The starting design is a nanobody (VHH) modelled against a response regulatory domain-containing protein from Fibrobacterota.

Target sequence: MATILIIDDDEQFNLMMKTALEVKGYEVETASNGREAKTLYQNKKYDVIVTDIIMPDVDGYEVILDLRRMGMSDRTIAVSAGGRTAADDYLLTAKHFDVAVTFNKPIDIQQFREKVEEIIKSHQ

Starting nanobody: QVQLVETGGGLVQPGGSLRLSCTASGFTFSRYSMTWYRQAPGKQRELVAVIVSSGSMTNYTDSVRGRFTISRDNTKNMVYLQMNSLKPEDTAVYYCNVVALGSWGQGTQVTVSS

Modelled complex:
């Protein structure tokens, strides 16, 4: 069973994404900040990690760089909200750090699930 | 509120060096990653370097790797970009940015020309 970690300080976003993925049979865990997330991904290997970039304290870039050091970039999805120009700058930077895919909020749930499935299959 | 002020730009010959500084205020600097971007005339803004909140990890775009060094001083709320072996293609306005807050400075011009 594939295991997914979702990292976002928006509790409603986390719940929405968790629900959308659990109906597909995935085991989904959530973290509301980068410190909590670090404890989780250091102690368990996730098949996919989804992180928001703009979070207080430990932001998504720190998570992305940490995951890159662990060889997990091709299992990492970056998401961001903001104006089109601001979101594009942050997501373009995330792509430079070799994340597998990026999404602007609001997320198209169907496209998101398709990309999650692609990532999982490409590593099985 | 959030305020970022870049300094240290100027005119320099190819092969020369410059050190950019960014003074940050209005937020708890030591908790946030800092990034340098640059924008040349007619081009999109591009990543130069990133440094995590503690300073323990950095990364660079390929075109500057080995020539530029990002650093920070959390006691002074400063982030720096040491630019060595400058090339004409490094000519741009350089911006510092607070990643998690989406905040940008006004930029400082770097011109590399003989």
């Amino acid at each position: 069973m594939a295991t997914i970690l979702i990292i976002d300080d928006d509790e409603q976003f986390n719940l929405m994404m968790k629900t959308a993925l659990e109906v597909k049979g995935y085991e989904v865990e959530t973290a509301s900040n980068g410190r909590e997330a670090k404890t989780l991904y250091q102690n368990k290997k996730y098949d996919v990690i989804v992180t928001d970039i703009i979070m207080p304290d430990v932001d998504g870039y720190e998570v992305i760089l940490d995951l890159r050091r662990m060889g997990m970039s091709d299992r990492t999805i970056a998401v961001s909200a903001g104006g089109r120009t601001a979101a594009d700058d942050y997501l373009l930077t995330a792509k430079h750090f070799d994340v597998a895919v990026t999404f602007n909020k609001p997320i198209d749930i169907q496209q998101f699930r398709e990309k999650v499935e692609e990532i999982i299959k490409s590593h099985q | 509120q959030v305020q970022l002020v870049e300094t240290g730009g100027g005119l320099v010959q190819p092969g020369g060096s410059l050190r950019l500084s960014c003074t940050a205020s209005g937020f708890t600097f030591s908790r946030y990653s800092m990034t340098w971007y640059r924008q040349a005339p007619g081009k999109q803004r591009e990543l130069v370097a990133v440094i995590v909140s503690s300073g323990s990890m950095t990364n660079y775009t390929d075109s500057v790797r080995g020539r530029f060094t990002i650093s920070r001083d959390n006691t002074k709320n400063m982030v720096y970009l040491q630019m060595n072996s400058l090339k004409p293609e490094d000519t741009a306005v350089y911006y510092c940015n607070v990643v998690a807050l989406g905040s940008w400075g006004q930029g400082t011009q770097v011109t590399v020309s003989s």

Every structure and binding effect here is a computed estimate, not a measurement. Numbering is sequential along each chain, not by an antibody scheme.

The binder's CDR1 meets target loop residues D57 and D59, while CDR2 lies against helical E62, L65, R69 and F97. CDR3 reaches the target's D59, Y61 and Y90, and the framework covers its D89, T93, H96 and F97.

Each design alters the parent, the best binder so far. Substituted residues are always the binder's, and the partners they contact are the target's.

## Design 1

S53 hydrogen-bonds to target E62, and A100 rests against D59. What do S53L and A100E do?

Prediction: Binding weakens sharply, and no reliable pose emerges. Leucine cannot supply serine's side-chain hydrogen bond, and glutamate may be repelled by target D59.

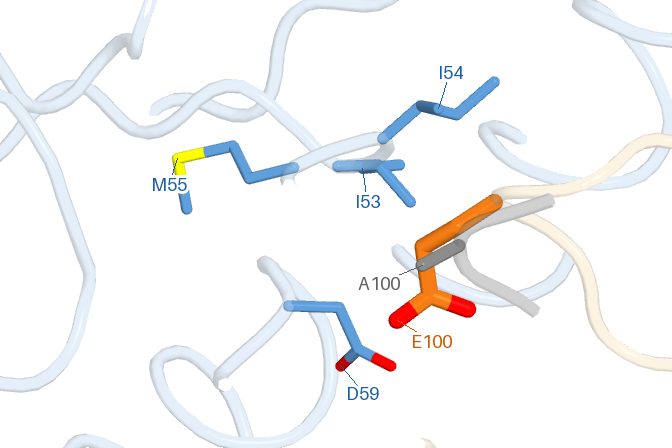
A100E overlaid on the parent's pose near target I54, M55 and D59, with the old side chain gray, the new one orange and target residues blue. Throughout, dashed lines are the polar contacts of just the one model drawn; the text counts only contacts that most of the models share.

## Design 2

R31 forms a salt bridge with target D57, and V50 touches F97. How do R31N and V50E fare?

Prediction: They score below the parent. The pose shifts, with E50 hydrogen-bonding to target Y61 and pairing with R68, while N31 only grazes the surface. The new bonds may not repay losing the D57 bridge and framework contacts with target T93.

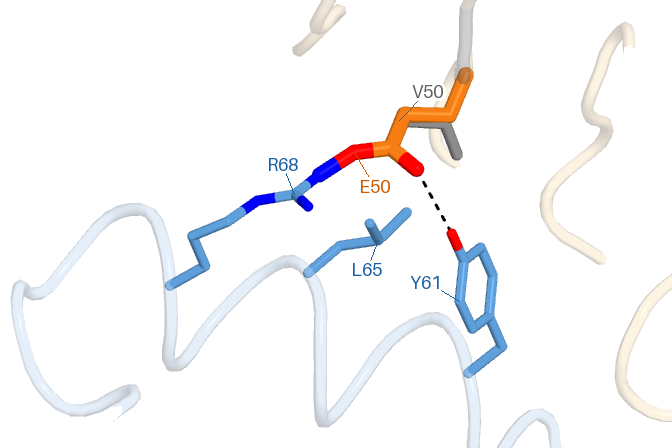
V50E near target Y61, L65 and R68, with the old binder overlaid on the new pose.

## Design 3

V52 lies against target E62, and the backbone of G102 hydrogen-bonds to Y90. What follows from V52T and G102E?

Prediction: Affinity increases, and this design becomes the parent. T52 keeps the E62 contact, E102 reaches target I54, and binder V99 gains Y90. A more polar neighbor for E62 or the added contacts could explain the gain.

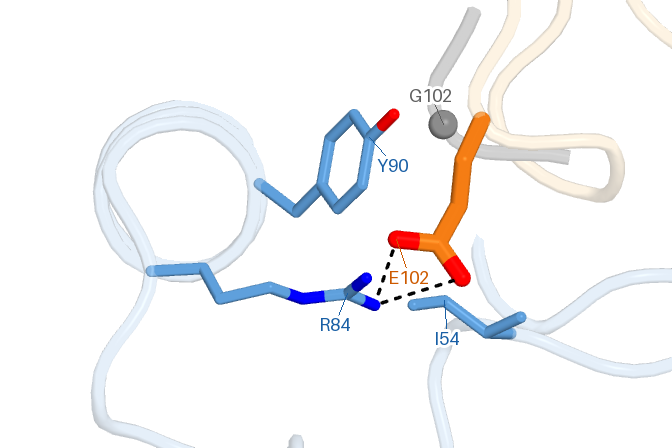
G102E with target I54, R84 and Y90.

## Design 4

R31 pairs with target D57, while V99 nestles against D59, Y61 and Y90. What happens with R31W and V99L?

Prediction: The design scores far below the parent. W31 makes only glancing contact, and L99 keeps the tyrosines but loses D59. The missing salt bridge, a poorer fit at 99, or both may be responsible.

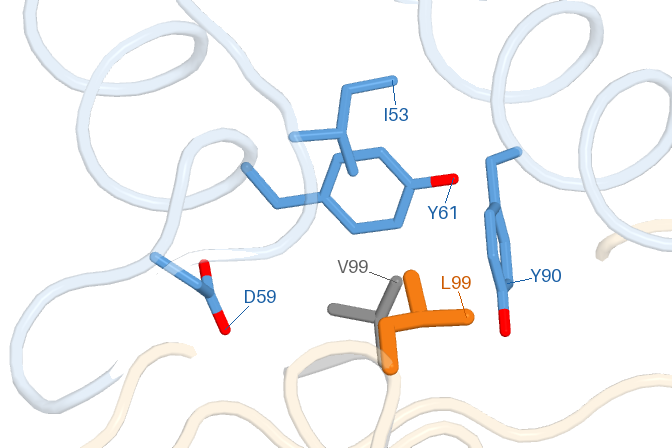
V99L with target I53, D59, Y61 and Y90.

## Design 5

M57 spans target L65, D66 and R69, and V99 touches D59, Y61 and Y90. How do M57I and V99F compare?

Prediction: Affinity decreases steeply, with no dependable pose. Phenylalanine may crowd the tyrosines, and branched isoleucine may lack methionine's reach.

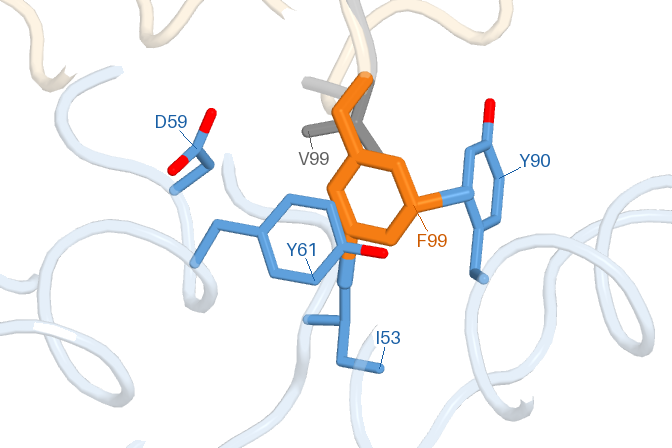
V99F with target I53, D59, Y61 and Y90.

## Design 6

R31 again holds target D57, with V99 against D59, Y61 and Y90. What about R31S and V99I?

Prediction: Binding weakens greatly, and the model cannot settle on a placement. Even modest extra bulk at 99 may fit badly, though removing arginine's charge could also matter.

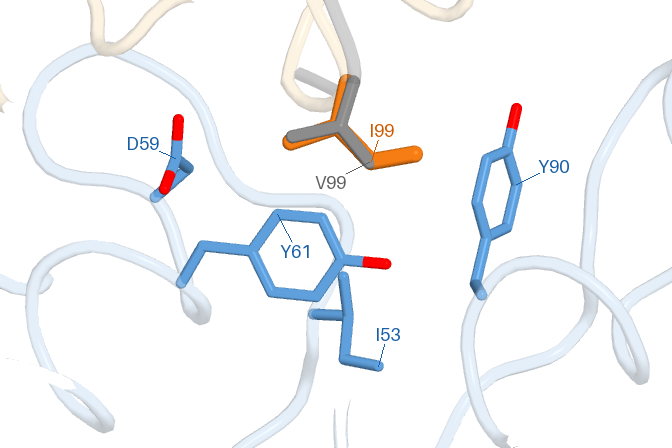
V99I with target I53, D59, Y61 and Y90.

## Design 7

V99 contacts target D59, Y61 and Y90, and E102 touches I54. What do V99A and E102L do?

Prediction: This pair scores below the parent. A99 loses D59, while L102 adds Y90. Alanine may underfill valine's space, or the acid at 102 may be missed.

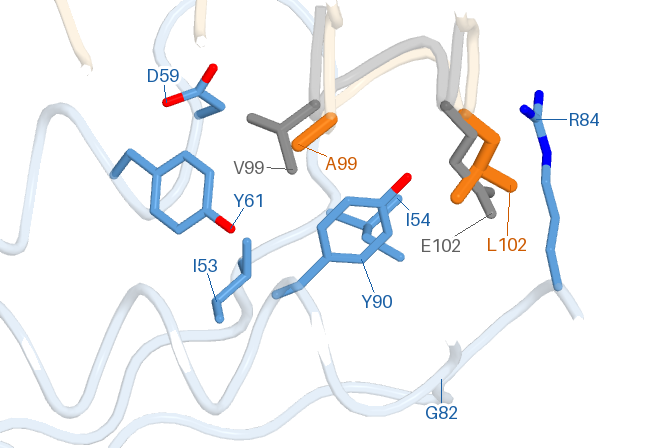
V99A and E102L with target I54, D59, Y61 and Y90.

## Design 8

V50 and N59 both touch target L65 and F97, and V50 also meets Y61. How do V50L and N59S fare?

Prediction: Affinity decreases. Both new residues retain F97 but leave L65, suggesting poorer coverage of this hydrophobic patch.

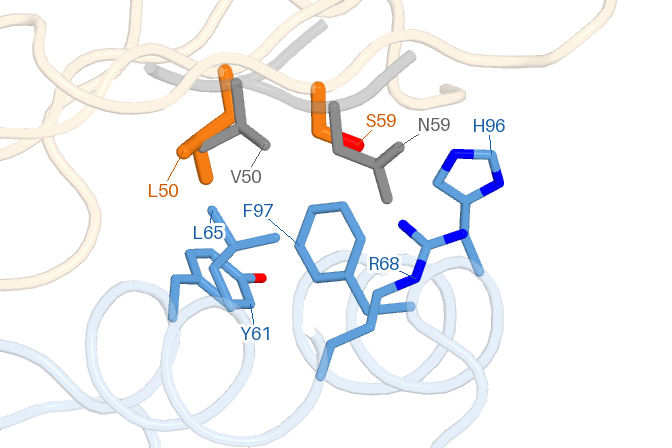
V50L and N59S with target Y61, L65 and F97.

## Design 9

Y32 leans on target P56 and D57, and V50 on Y61, L65 and F97. What follows from Y32R and V50Y?

Prediction: Binding is essentially unchanged, and the parent stays. Y50 keeps valine's partners and hydrogen-bonds to target D59 and the E62 backbone. R32 finds no stable partner and binder S53 loses a bond to E62, so gains and losses may cancel.

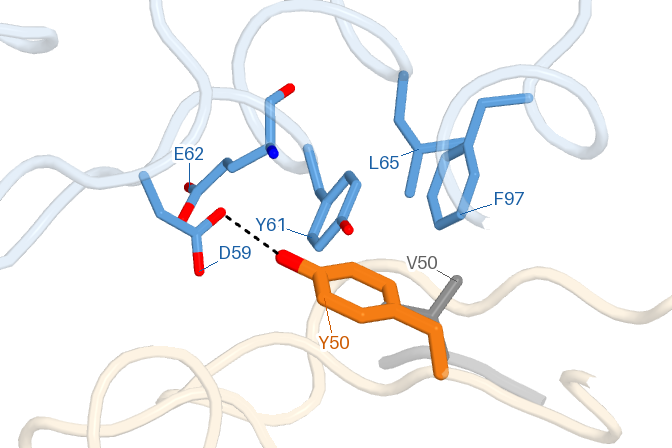
V50Y with target D59, Y61, E62, L65 and F97.

## Design 10

Y32 contacts target P56 and D57, while S53 bonds to E62 through both backbone and side chain. What happens with Y32M and S53T?

Prediction: The design scores far below the parent and lacks a credible pose. Threonine's extra methyl may disturb the bonding geometry, or methionine may replace the aromatic ring poorly.

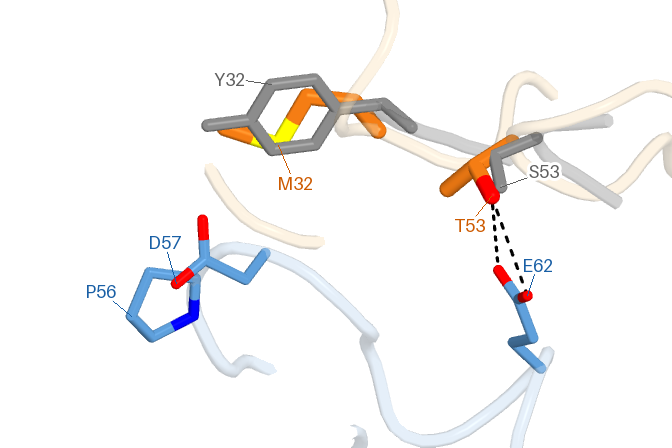
Y32M and S53T with target P56, D57 and E62.

## Design 11

V50 sits against target Y61, L65 and F97, and E102 against I54. How do V50M and E102Y compare?

Prediction: Affinity decreases sharply. M50 keeps the same partners and Y102 adds Y90, although binder V99 loses target D59. These small contact changes do not explain so large a drop.

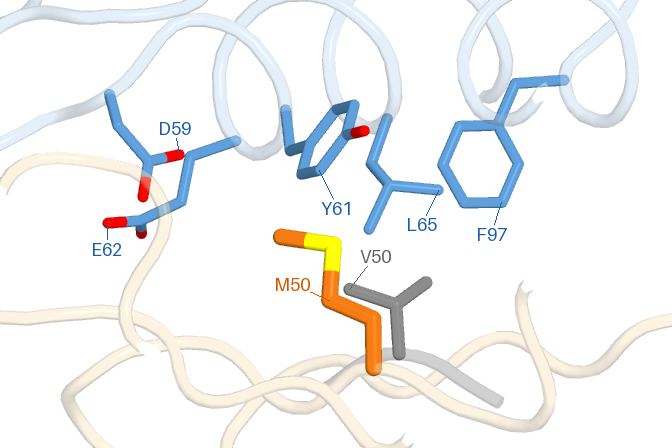
V50M with target Y61, L65 and F97.

## Design 12

T52 touches target E62, and M57 stretches across L65, D66 and R69. What do T52I and M57Y do?

Prediction: They greatly weaken binding, leaving the pose uncertain. Isoleucine adds nonpolar bulk beside an acid, and a rigid ring may follow the helix less well than methionine.

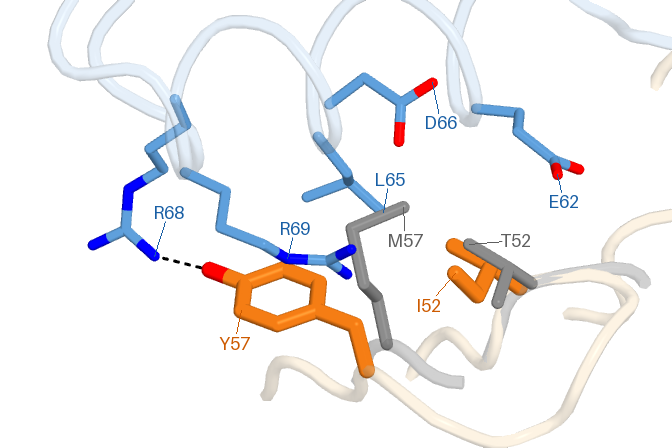
T52I and M57Y with target E62, L65, D66 and R69.

## Design 13

S33 hydrogen-bonds to target D59 and touches E62, while N97 just brushes Y90. What about S33K and N97F?

Prediction: This design scores far below the parent, without a trustworthy pose. Lysine complements the nearby acids in charge, but either larger side chain may simply lack room.

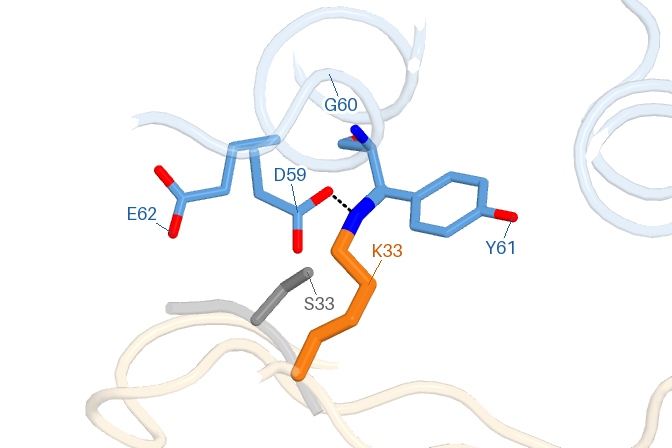
S33K with target D59, Y61 and E62.

## Design 14

N59 rests on target L65 and F97, and E102 on I54. What follows from N59P and E102D?

Prediction: Binding strengthens greatly, making this the new parent. P59 keeps its hydrophobic partners, while D102 retains I54 and hydrogen-bonds to target Y90 and the G83 backbone. Binder N97 also bonds to Y90, and W104 gains target A86. The shorter acid seems well placed for this network, though proline may contribute by stiffening the backbone.

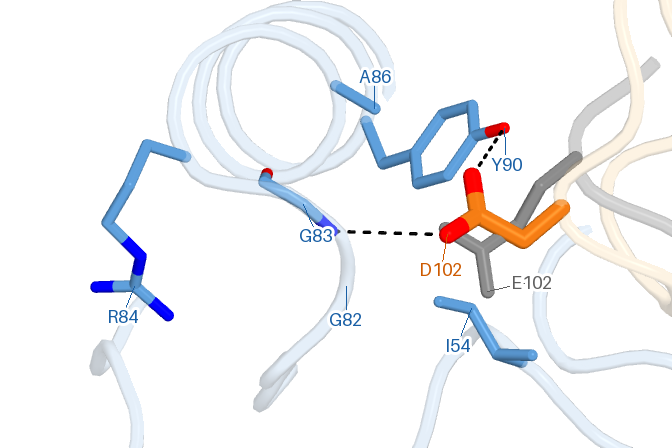
E102D with target I54, G83, A86 and Y90.

## Design 15

R31 now lies near the like-charged target R35, and D102 bonds to G83 and Y90. How do R31S and D102L fare?

Prediction: Affinity decreases. S31 only skims target D57, and L102 touches I54 and Y90 without hydrogen bonds. Losing those bonds probably outweighs any relief from repulsion.

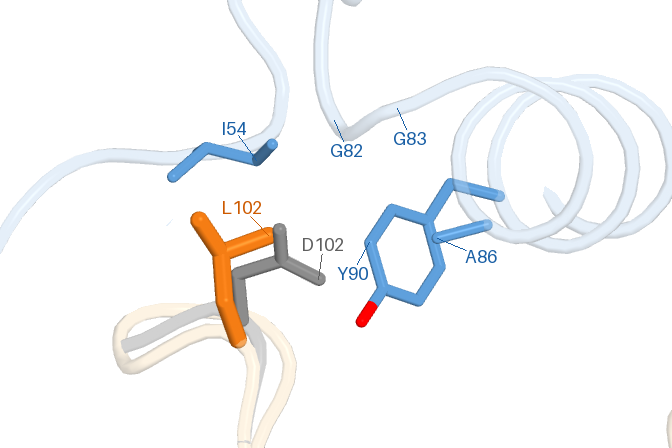
D102L with target I54, G83 and Y90.

## Design 16

S53 hydrogen-bonds to target E62, and P59 covers L65 and F97. What happens with S53L and P59L?

Prediction: Binding weakens drastically, and no convincing pose forms. Every replacement of S53 so far has accompanied this result, hinting that serine matters, although none was tested alone.

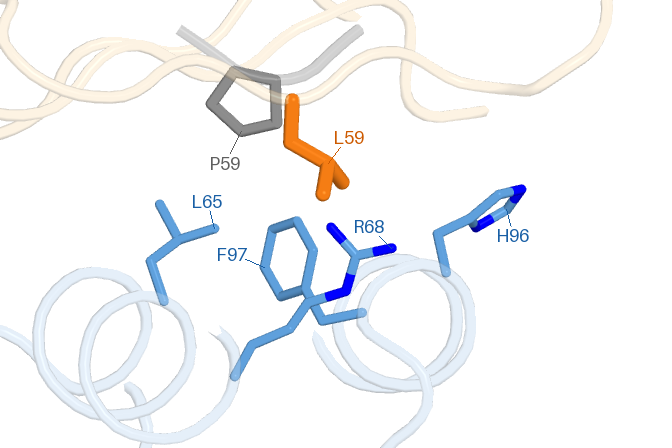
P59L with target L65, H96 and F97.

## Design 17

R31 sits near target R35, and A100 touches D59. What do R31N and A100F do?

Prediction: They score far below the parent. N31 hydrogen-bonds to target D57, and F100 trades D59 for I54, M55 and P56. Binder S33, R45 and V50 each lose contact elsewhere, so the ring may be unseating the interface.

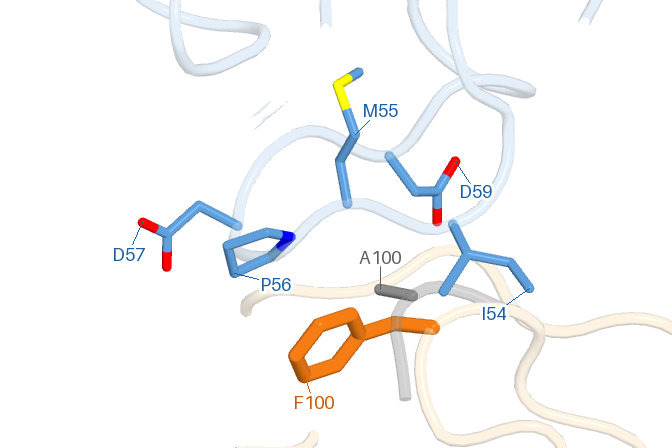
A100F with target I54, M55, P56 and D59.

## Design 18

P59 contacts target L65 and F97, while D102 bonds to G83 and Y90. How do P59W and D102Q compare?

Prediction: Affinity decreases steeply. W59 adds target H96, but Q102 keeps only I54, and binder R45 loses its salt bridge to target D89. The extra aromatic surface apparently cannot replace these polar links.

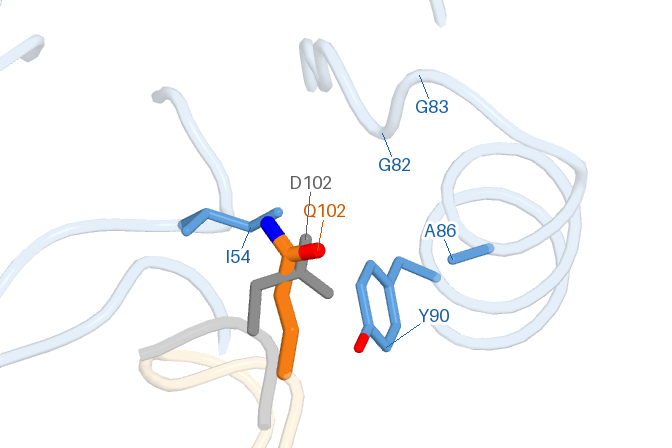
D102Q with target I54, G83 and Y90.

## What the target favors

Design 14 is the best overall, carrying V52T, N59P and G102D. It scores far above the start, with a moderately confident predicted interface.

Its sequence: QVQLVETGGGLVQPGGSLRLSCTASGFTFSRYSMTWYRQAPGKQRELVAVITSSGSMTPYTDSVRGRFTISRDNTKNMVYLQMNSLKPEDTAVYYCNVVALDSWGQGTQVTVSS

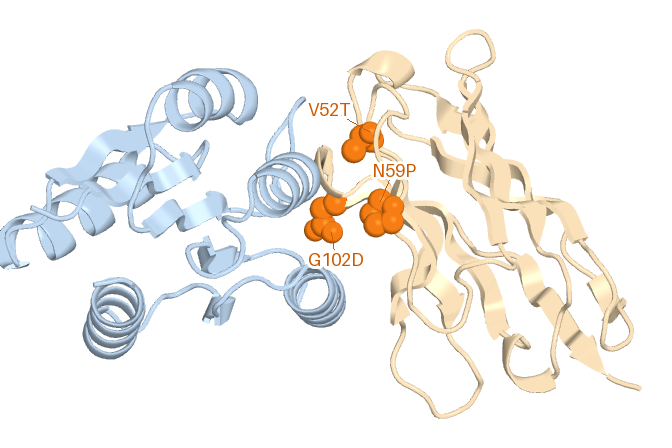
The whole final complex, with the target pale blue, the binder pale orange and side chains that differ from the start as orange spheres.

Because substitutions came in pairs, individual preferences are inferences. The predictions favor a short acid at binder position 102, bonding to target G83 and Y90, and small hydroxyl residues (S33, T52 and S53) facing target D59 and E62. Compact V50 and P59, with flexible M57, suit the target's Y61, L65 and F97 patch, although tyrosine at 50 is tolerated alongside Y32R. Valine at 99 and alanine at 100 suit the surface around target D59. Binder framework residues Y37, R45, L47 and W104 support the interface along the target helix from A86 to F97.

The predictions argue against enlarging binder positions 33, 53, 99 or 100, or giving up the hydrogen bonds at 102. Every design replacing R31 also scores lower, though its final contacts do not explain why. Close fit and well-placed polar groups appear to matter more than added hydrophobic bulk.